The target is a bacterial protein that contains a pyruvate kinase C-terminal domain. The sequence used here may represent only one domain of it.

Target sequence: MYFEKAGMENTSACLDAARDAIEDRGYRHIVIASTTGETGLLFSETFKGLLINLVVVTHSYGFKEPNTHEMPDDLRKKIESYGAKVFTGPMLTHSIETAFSAKFSGLYPTLIVANTLRRFGEGAKVCCEIVMMAVDAGIIPEGEEVVAVAGTAKGADTVLVLKSAASKRFLDLKVLEILAKPRG

The site spans several helices and loops. It includes a largely hydrophobic pocket bordered by loops rich in threonine and glycine, a cluster of charged side chains, and a patch of leucine and isoleucine. The binder is a helical minibinder of 89 residues.

Starting binder sequence: DDWWTVYDSLVHDQIAVNAAKNPNLLPWERDFLLAEARNALDRTQRAIDYYKEDAQKPGSDAAEDRQMVADLEEMRAKLQAAIARLEAQ

All structures here are computed, and every statement about binding is a prediction drawn from a modelled interface, not a measurement. Each trial alters the baseline, the best design up to that point.

## Trial 1: W4F/I15M

The predicted affinity of the W4F/I15M variant comes out ahead of the starting design's. In the binder's first helix, W4 fills the pocket lined by target V57, M91, V126 and I130, whereas the smaller F4 rests on target T35 and H59 in this model. Farther along, I15 touches only target S101, while the longer, flexible M15 also reaches E97, Y108 and L111. That added packing may explain the gain, although neither substitution is tested alone. Both enter the baseline.

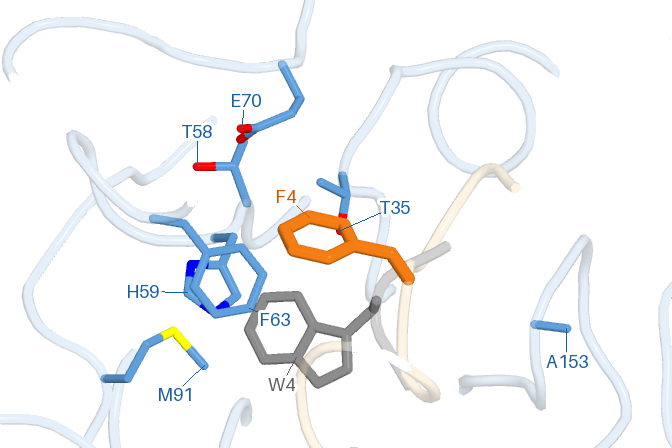
W4F near target T35, H59 and M91, with the old side chain in gray, the new one in orange and target residues in blue. Throughout, dashed lines are the polar contacts of just the one model drawn; the discussion ignores those that don't recur across predictions.

## Trial 2: D1S/H12E

After D1S/H12E, the modelled interface is plausibly less stable. Binder D1 hydrogen-bonds through its backbone to target T36, and binder H12 packs among target T93, H94, L111, A114 and R118, with hydrogen bonds to T93 and R118. The variant cannot be placed reliably, so loss of the histidine's fit is only a possible cause. The baseline stands.

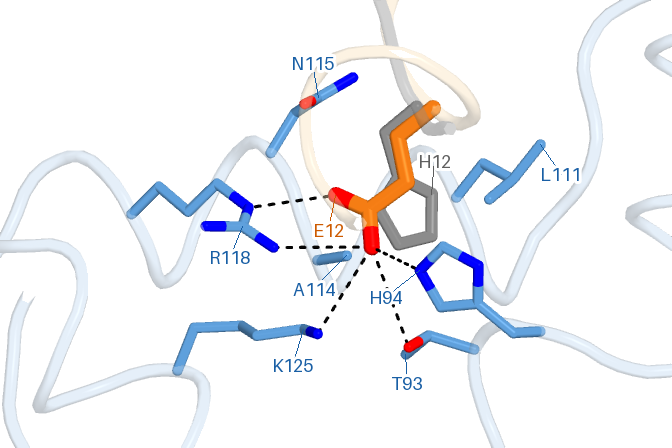
H12E among target T93, H94, L111 and R118.

## Trial 3: E29R/R43A

Under E29R/R43A, predicted affinity goes down sharply. In the binder's second helix, E29 lies against target L107 and R43 forms a salt bridge with target E122. One substitution reverses a charge and the other removes the bridging group. With no dependable model of the new complex, their effects cannot be separated, and both are dropped.

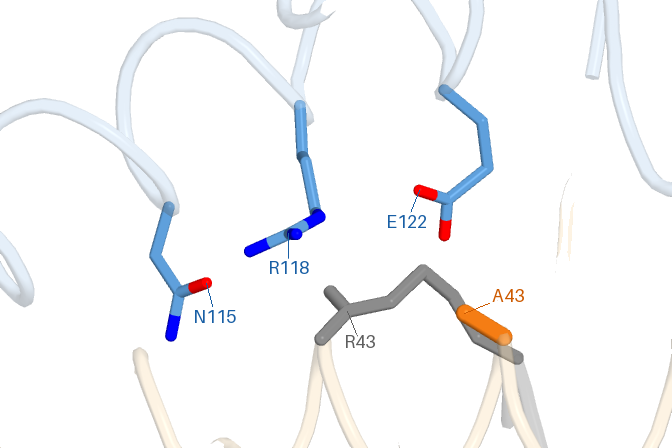
R43A, with the variant laid onto the earlier design's pose, near target N115, R118 and E122.

## Trial 4: N39E

N39E is predicted to leave the binder about as able to bind the target as before. N39, in the binder's second helix, only grazes target R119, while glutamate packs against it and forms a salt bridge. The cost of stripping water from the two charges may cancel their attraction. The baseline keeps N39.

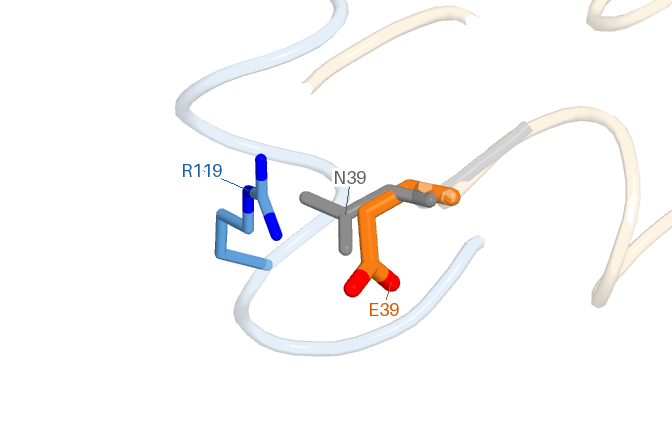
N39E beside target R119.

## Trial 5: D2G/A19I

With D2G/A19I, the binder is expected to bind about as tightly. In its N-terminal loop, glycine gives up the hydrogen bonds from D2 to target S34 and T39 and makes a backbone bond to target A153. In its first helix, I19 extends alanine's contact with target L107 to S105 and G106. A loss and a gain may offset each other, or both may be small. Neither substitution is kept.

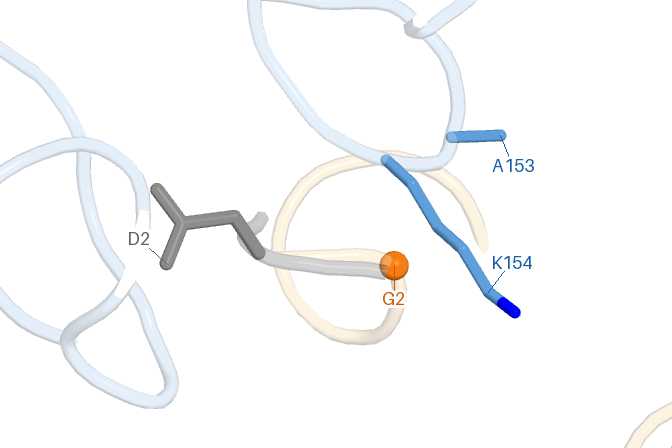
D2G, with the old binder laid onto the new pose, near target A153 and K154.

## Trial 6: H12D

Set against the baseline, the H12D variant comes out behind in predicted affinity. Aspartate forms salt bridges with target R118 and K125 and a hydrogen bond to H94, but loses histidine's packing and its bond to the target T93 backbone. A close fit appears to be worth more here than complementary charge, and binder H12 stays.

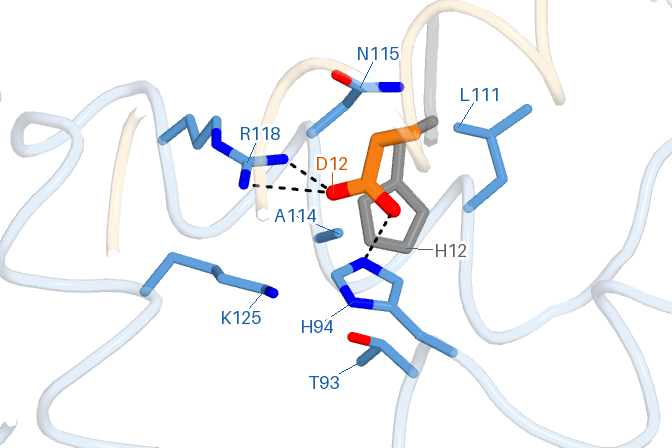
H12D near target T93, H94, R118 and K125.

## Trial 7: A19D/A35Q

The computed interface after A19D/A35Q is plausibly far less stable. Binder A19 touches target L107, while A35, in the binder's second helix, has no consistent partner. The variant's position is uncertain, but a carboxylate beside a hydrophobic leucine is a reasonable suspect. An effect of the glutamine cannot be excluded, and both alanines remain.

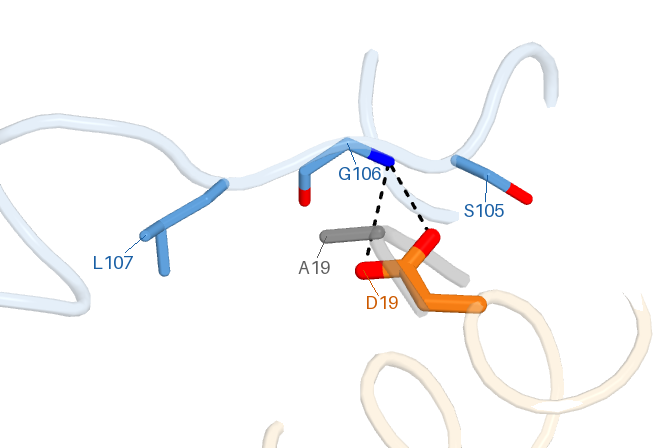
A19D beside target S105, G106 and L107.

## Trial 8: M15S/N22L

Under M15S/N22L, computed affinity falls steeply. Serine is too short to reproduce the packing of binder M15 against target E97, S101, Y108 and L111. Binder N22, in the loop after the first helix, hydrogen-bonds to the backbone of target S105, which a leucine side chain cannot do. Either loss could matter, but no trustworthy structure emerges to distinguish them. The pair is discarded.

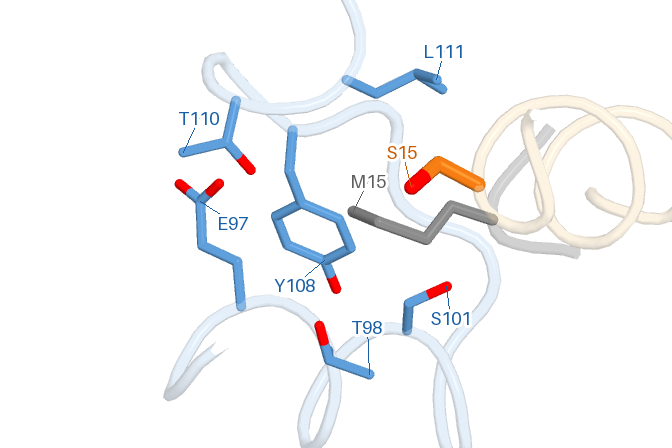
M15S, with the variant laid onto the earlier design's pose, near target E97, S101, Y108 and L111.

## Trial 9: E36A

E36A is predicted to leave the binder far better able to bind the target. In the binder's second helix, E36 has a hydrogen bond to target N115 and a salt bridge with R119, whereas alanine merely brushes N115. At the N-terminus, binder D1 shifts to engage target A33, T35 and T39.

The local contacts do not explain so large a gain. Glutamate may crowd the interface, or pay more for leaving water than its polar bonds return. E36A joins the baseline.

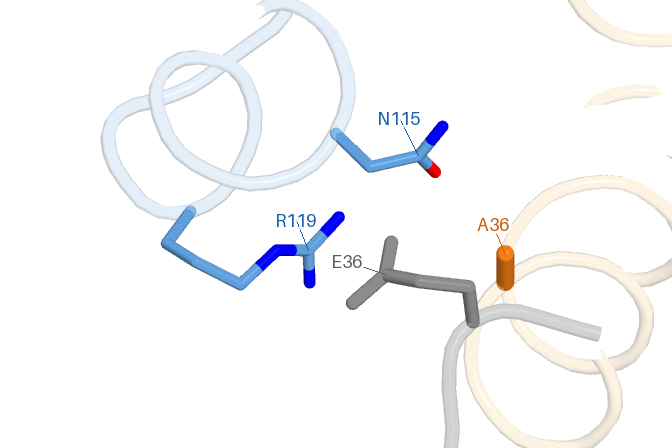
E36A facing target N115 and R119.

## Trial 10: W3Y/A47L

With W3Y/A47L, the binder is expected to bind more tightly. In its N-terminal loop, Y3 keeps tryptophan's packing against target T36 and K154 and the backbone bond to A153, and adds a hydrogen bond to K154. In its second helix, L47 reaches target A153, where alanine has no lasting contact. Both may help secure the same target loop, and they are carried forward together.

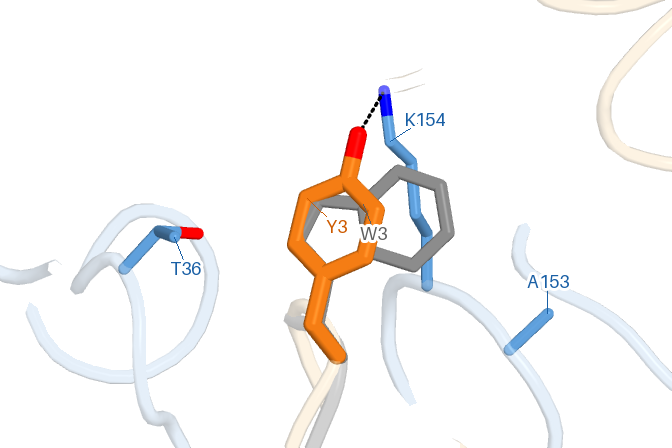
W3Y near target T36, A153 and K154.

## Trial 11: F4L

The predicted affinity of the F4L variant comes out far behind the baseline's. By this stage, binder F4 sits inside the pocket, against target A33, V57, T58, H59, M91, V126 and I130. Leucine lies instead against target T35, F63 and E70. Hydrophobicity alone seems insufficient, and the pocket probably suits a larger, flat ring. F4 is retained.

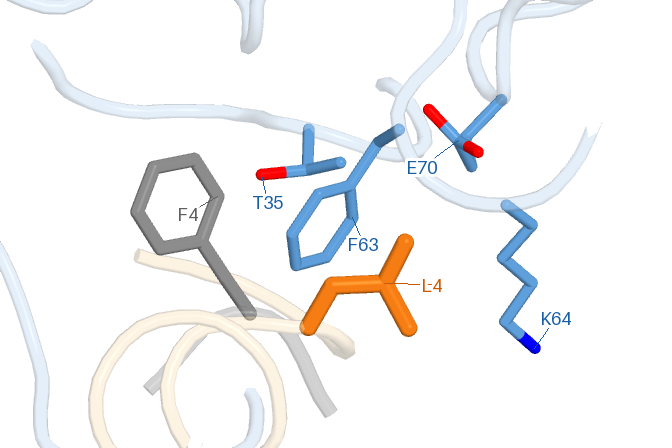
F4L, with the old binder laid onto the new pose, near target T35, F63, K64 and E70.

## Trial 12: D2S

After D2S, the modelled interface is plausibly less stable. Binder D2 now hydrogen-bonds to target S34 and T39 and to the backbone of T35, T36, E38, T39 and G155. Hydroxyls and backbone amides can cradle a carboxylate, apparently even with the negative target E38 nearby. Serine loses this network and touches only target K154, so the baseline is unchanged.

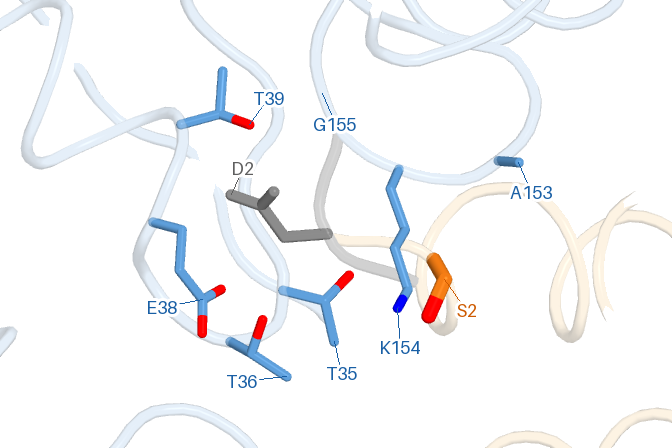
D2S near target T36, E38, T39 and K154.

## Trial 13: D2N

Under D2N, predicted affinity goes down. Asparagine is nearly the same shape as aspartate, yet it too leaves the target's S34–T39 segment and rests on K154. This suggests that the network depends on the charged carboxylate. Binder D1 picks up a bond to target S34, apparently without making up the loss, and D2 stays.

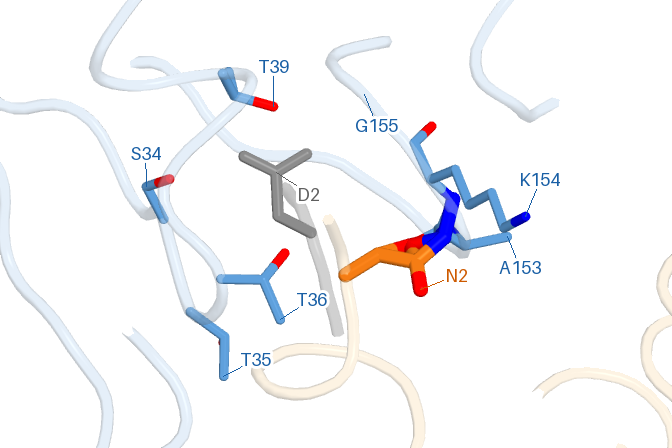
D2N near target S34, T36, T39 and K154.

## Trial 14: H12Q/D54F

The H12Q/D54F variant is predicted to be about as able to bind as the baseline. Binder Q12 preserves hydrogen bonds to target T93 and R118 but packs only against H94. In the binder's second helix, F54 trades a salt bridge with target K154 for packing against M8, A153 and K154. Each exchange may be neutral, or one may mask the other. Neither is adopted.

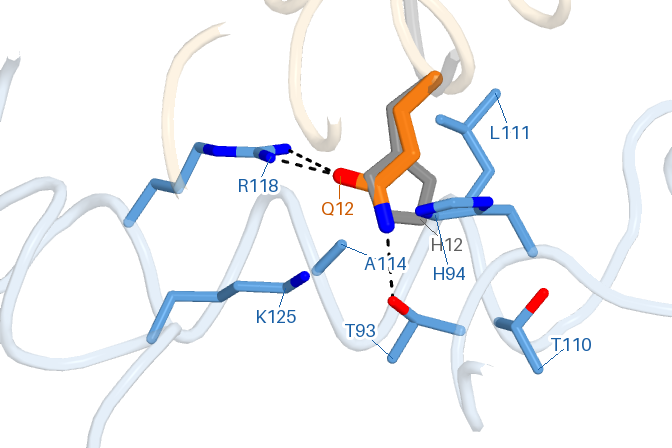
H12Q among target T93, H94, L111 and R118.

## Trial 15: F4M

With F4M, the binder is expected to bind much less tightly. Methionine abandons the pocket that phenylalanine fills and settles against target T35, F63, K64 and E70. A flexible hydrophobic chain thus behaves much like the branched leucine, strengthening the case for an aromatic ring. The baseline keeps F4.

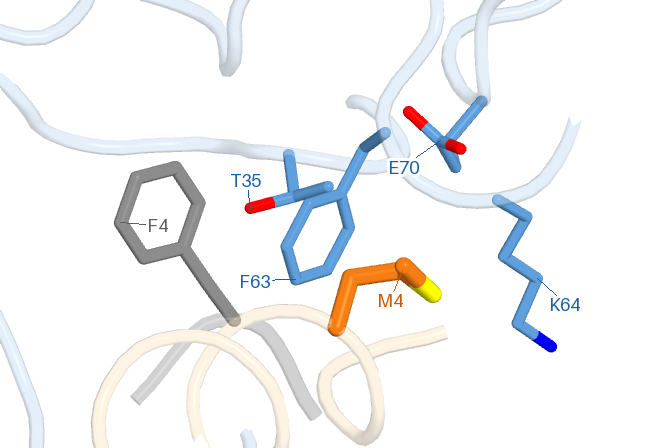
F4M, with the old binder laid onto the new pose, near target T35, F63, K64 and E70.

## Trial 16: D2H

The D2H variant comes out behind the baseline in computed affinity. Histidine packs against target A153 and K154 and makes a backbone bond to A153, but forfeits the network around target S34 and T39. Like serine and asparagine, it lacks the negative charge that this niche seems to prefer. It is not kept.

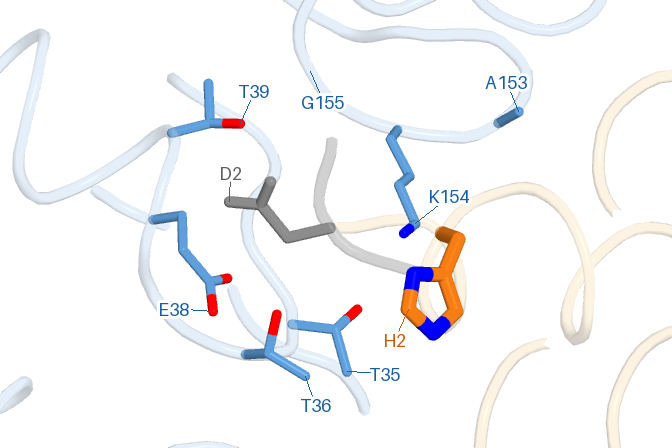
D2H near target T36, T39, A153 and K154.

## Trial 17: A19E

The modelled interface after A19E is plausibly far less stable. Binder A19 lightly touches target S105, G106 and L107. Glutamate contacts only G106, hydrogen-bonding to its backbone, and the distant binder D1 loses contacts with target A33, T35 and A150. Both acidic variants at position 19 fare poorly while the isoleucine variant holds level, so charge is a likelier cause than size. A19 remains.

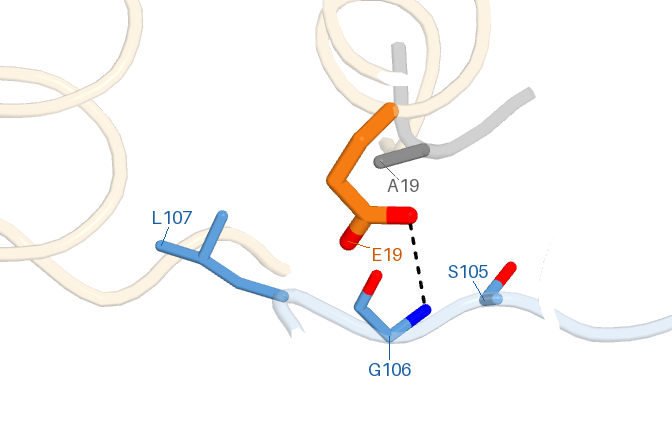
A19E beside target S105, G106 and L107.

## The resulting design

The best design overall is that of trial 10, which carries W3Y/W4F/I15M/E36A/A47L. It is predicted to bind far better than the start, and its interface is modelled with confidence.

Final binder sequence: DDYFTVYDSLVHDQMAVNAAKNPNLLPWERDFLLAAARNALDRTQRLIDYYKEDAQKPGSDAAEDRQMVADLEEMRAKLQAAIARLEAQ

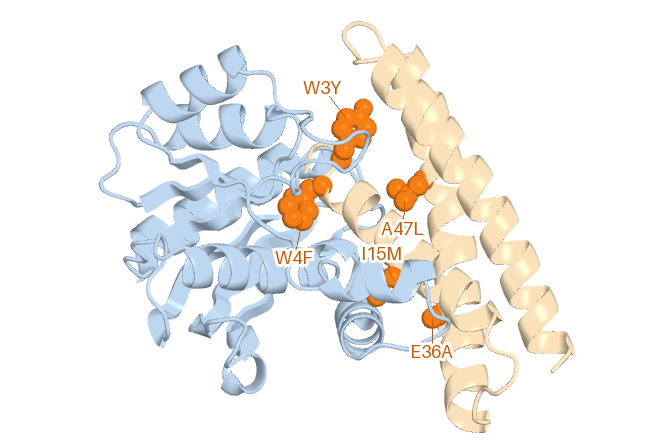
The whole final complex, with the target in pale blue, the binder in pale orange and side chains that differ from the start as orange spheres.

## What the target wants from a binder

The predictions favor a binder anchored near its N-terminus, with an aromatic ring at position 4 in the hydrophobic pocket and aspartate at position 2 against target S34–T39. The aspartate preference is clear in the final design, although an earlier variant carrying glycine there holds level. They also favor histidine at binder position 12, which combines packing with hydrogen bonds, and a small alanine at position 36, opposite target N115.

Paired substitutions give less direct support to binder Y3 and L47 around target A153 and K154, M15 against target L111, N22 at the target S105 backbone, and R43 opposite target E122. Binder D8 pairs with target R118 and K125, and binder W28 and F32 cover target L107 and I112, though no trial tests them.

The predictions disfavor leucine or methionine at binder position 4, serine, asparagine or histidine at 2, and acidic side chains at 12, 19 and 36. A salt bridge to the target's basic residues brings no predicted advantage at binder positions 12, 36 or 39, so fit should come before charge pairing on this face.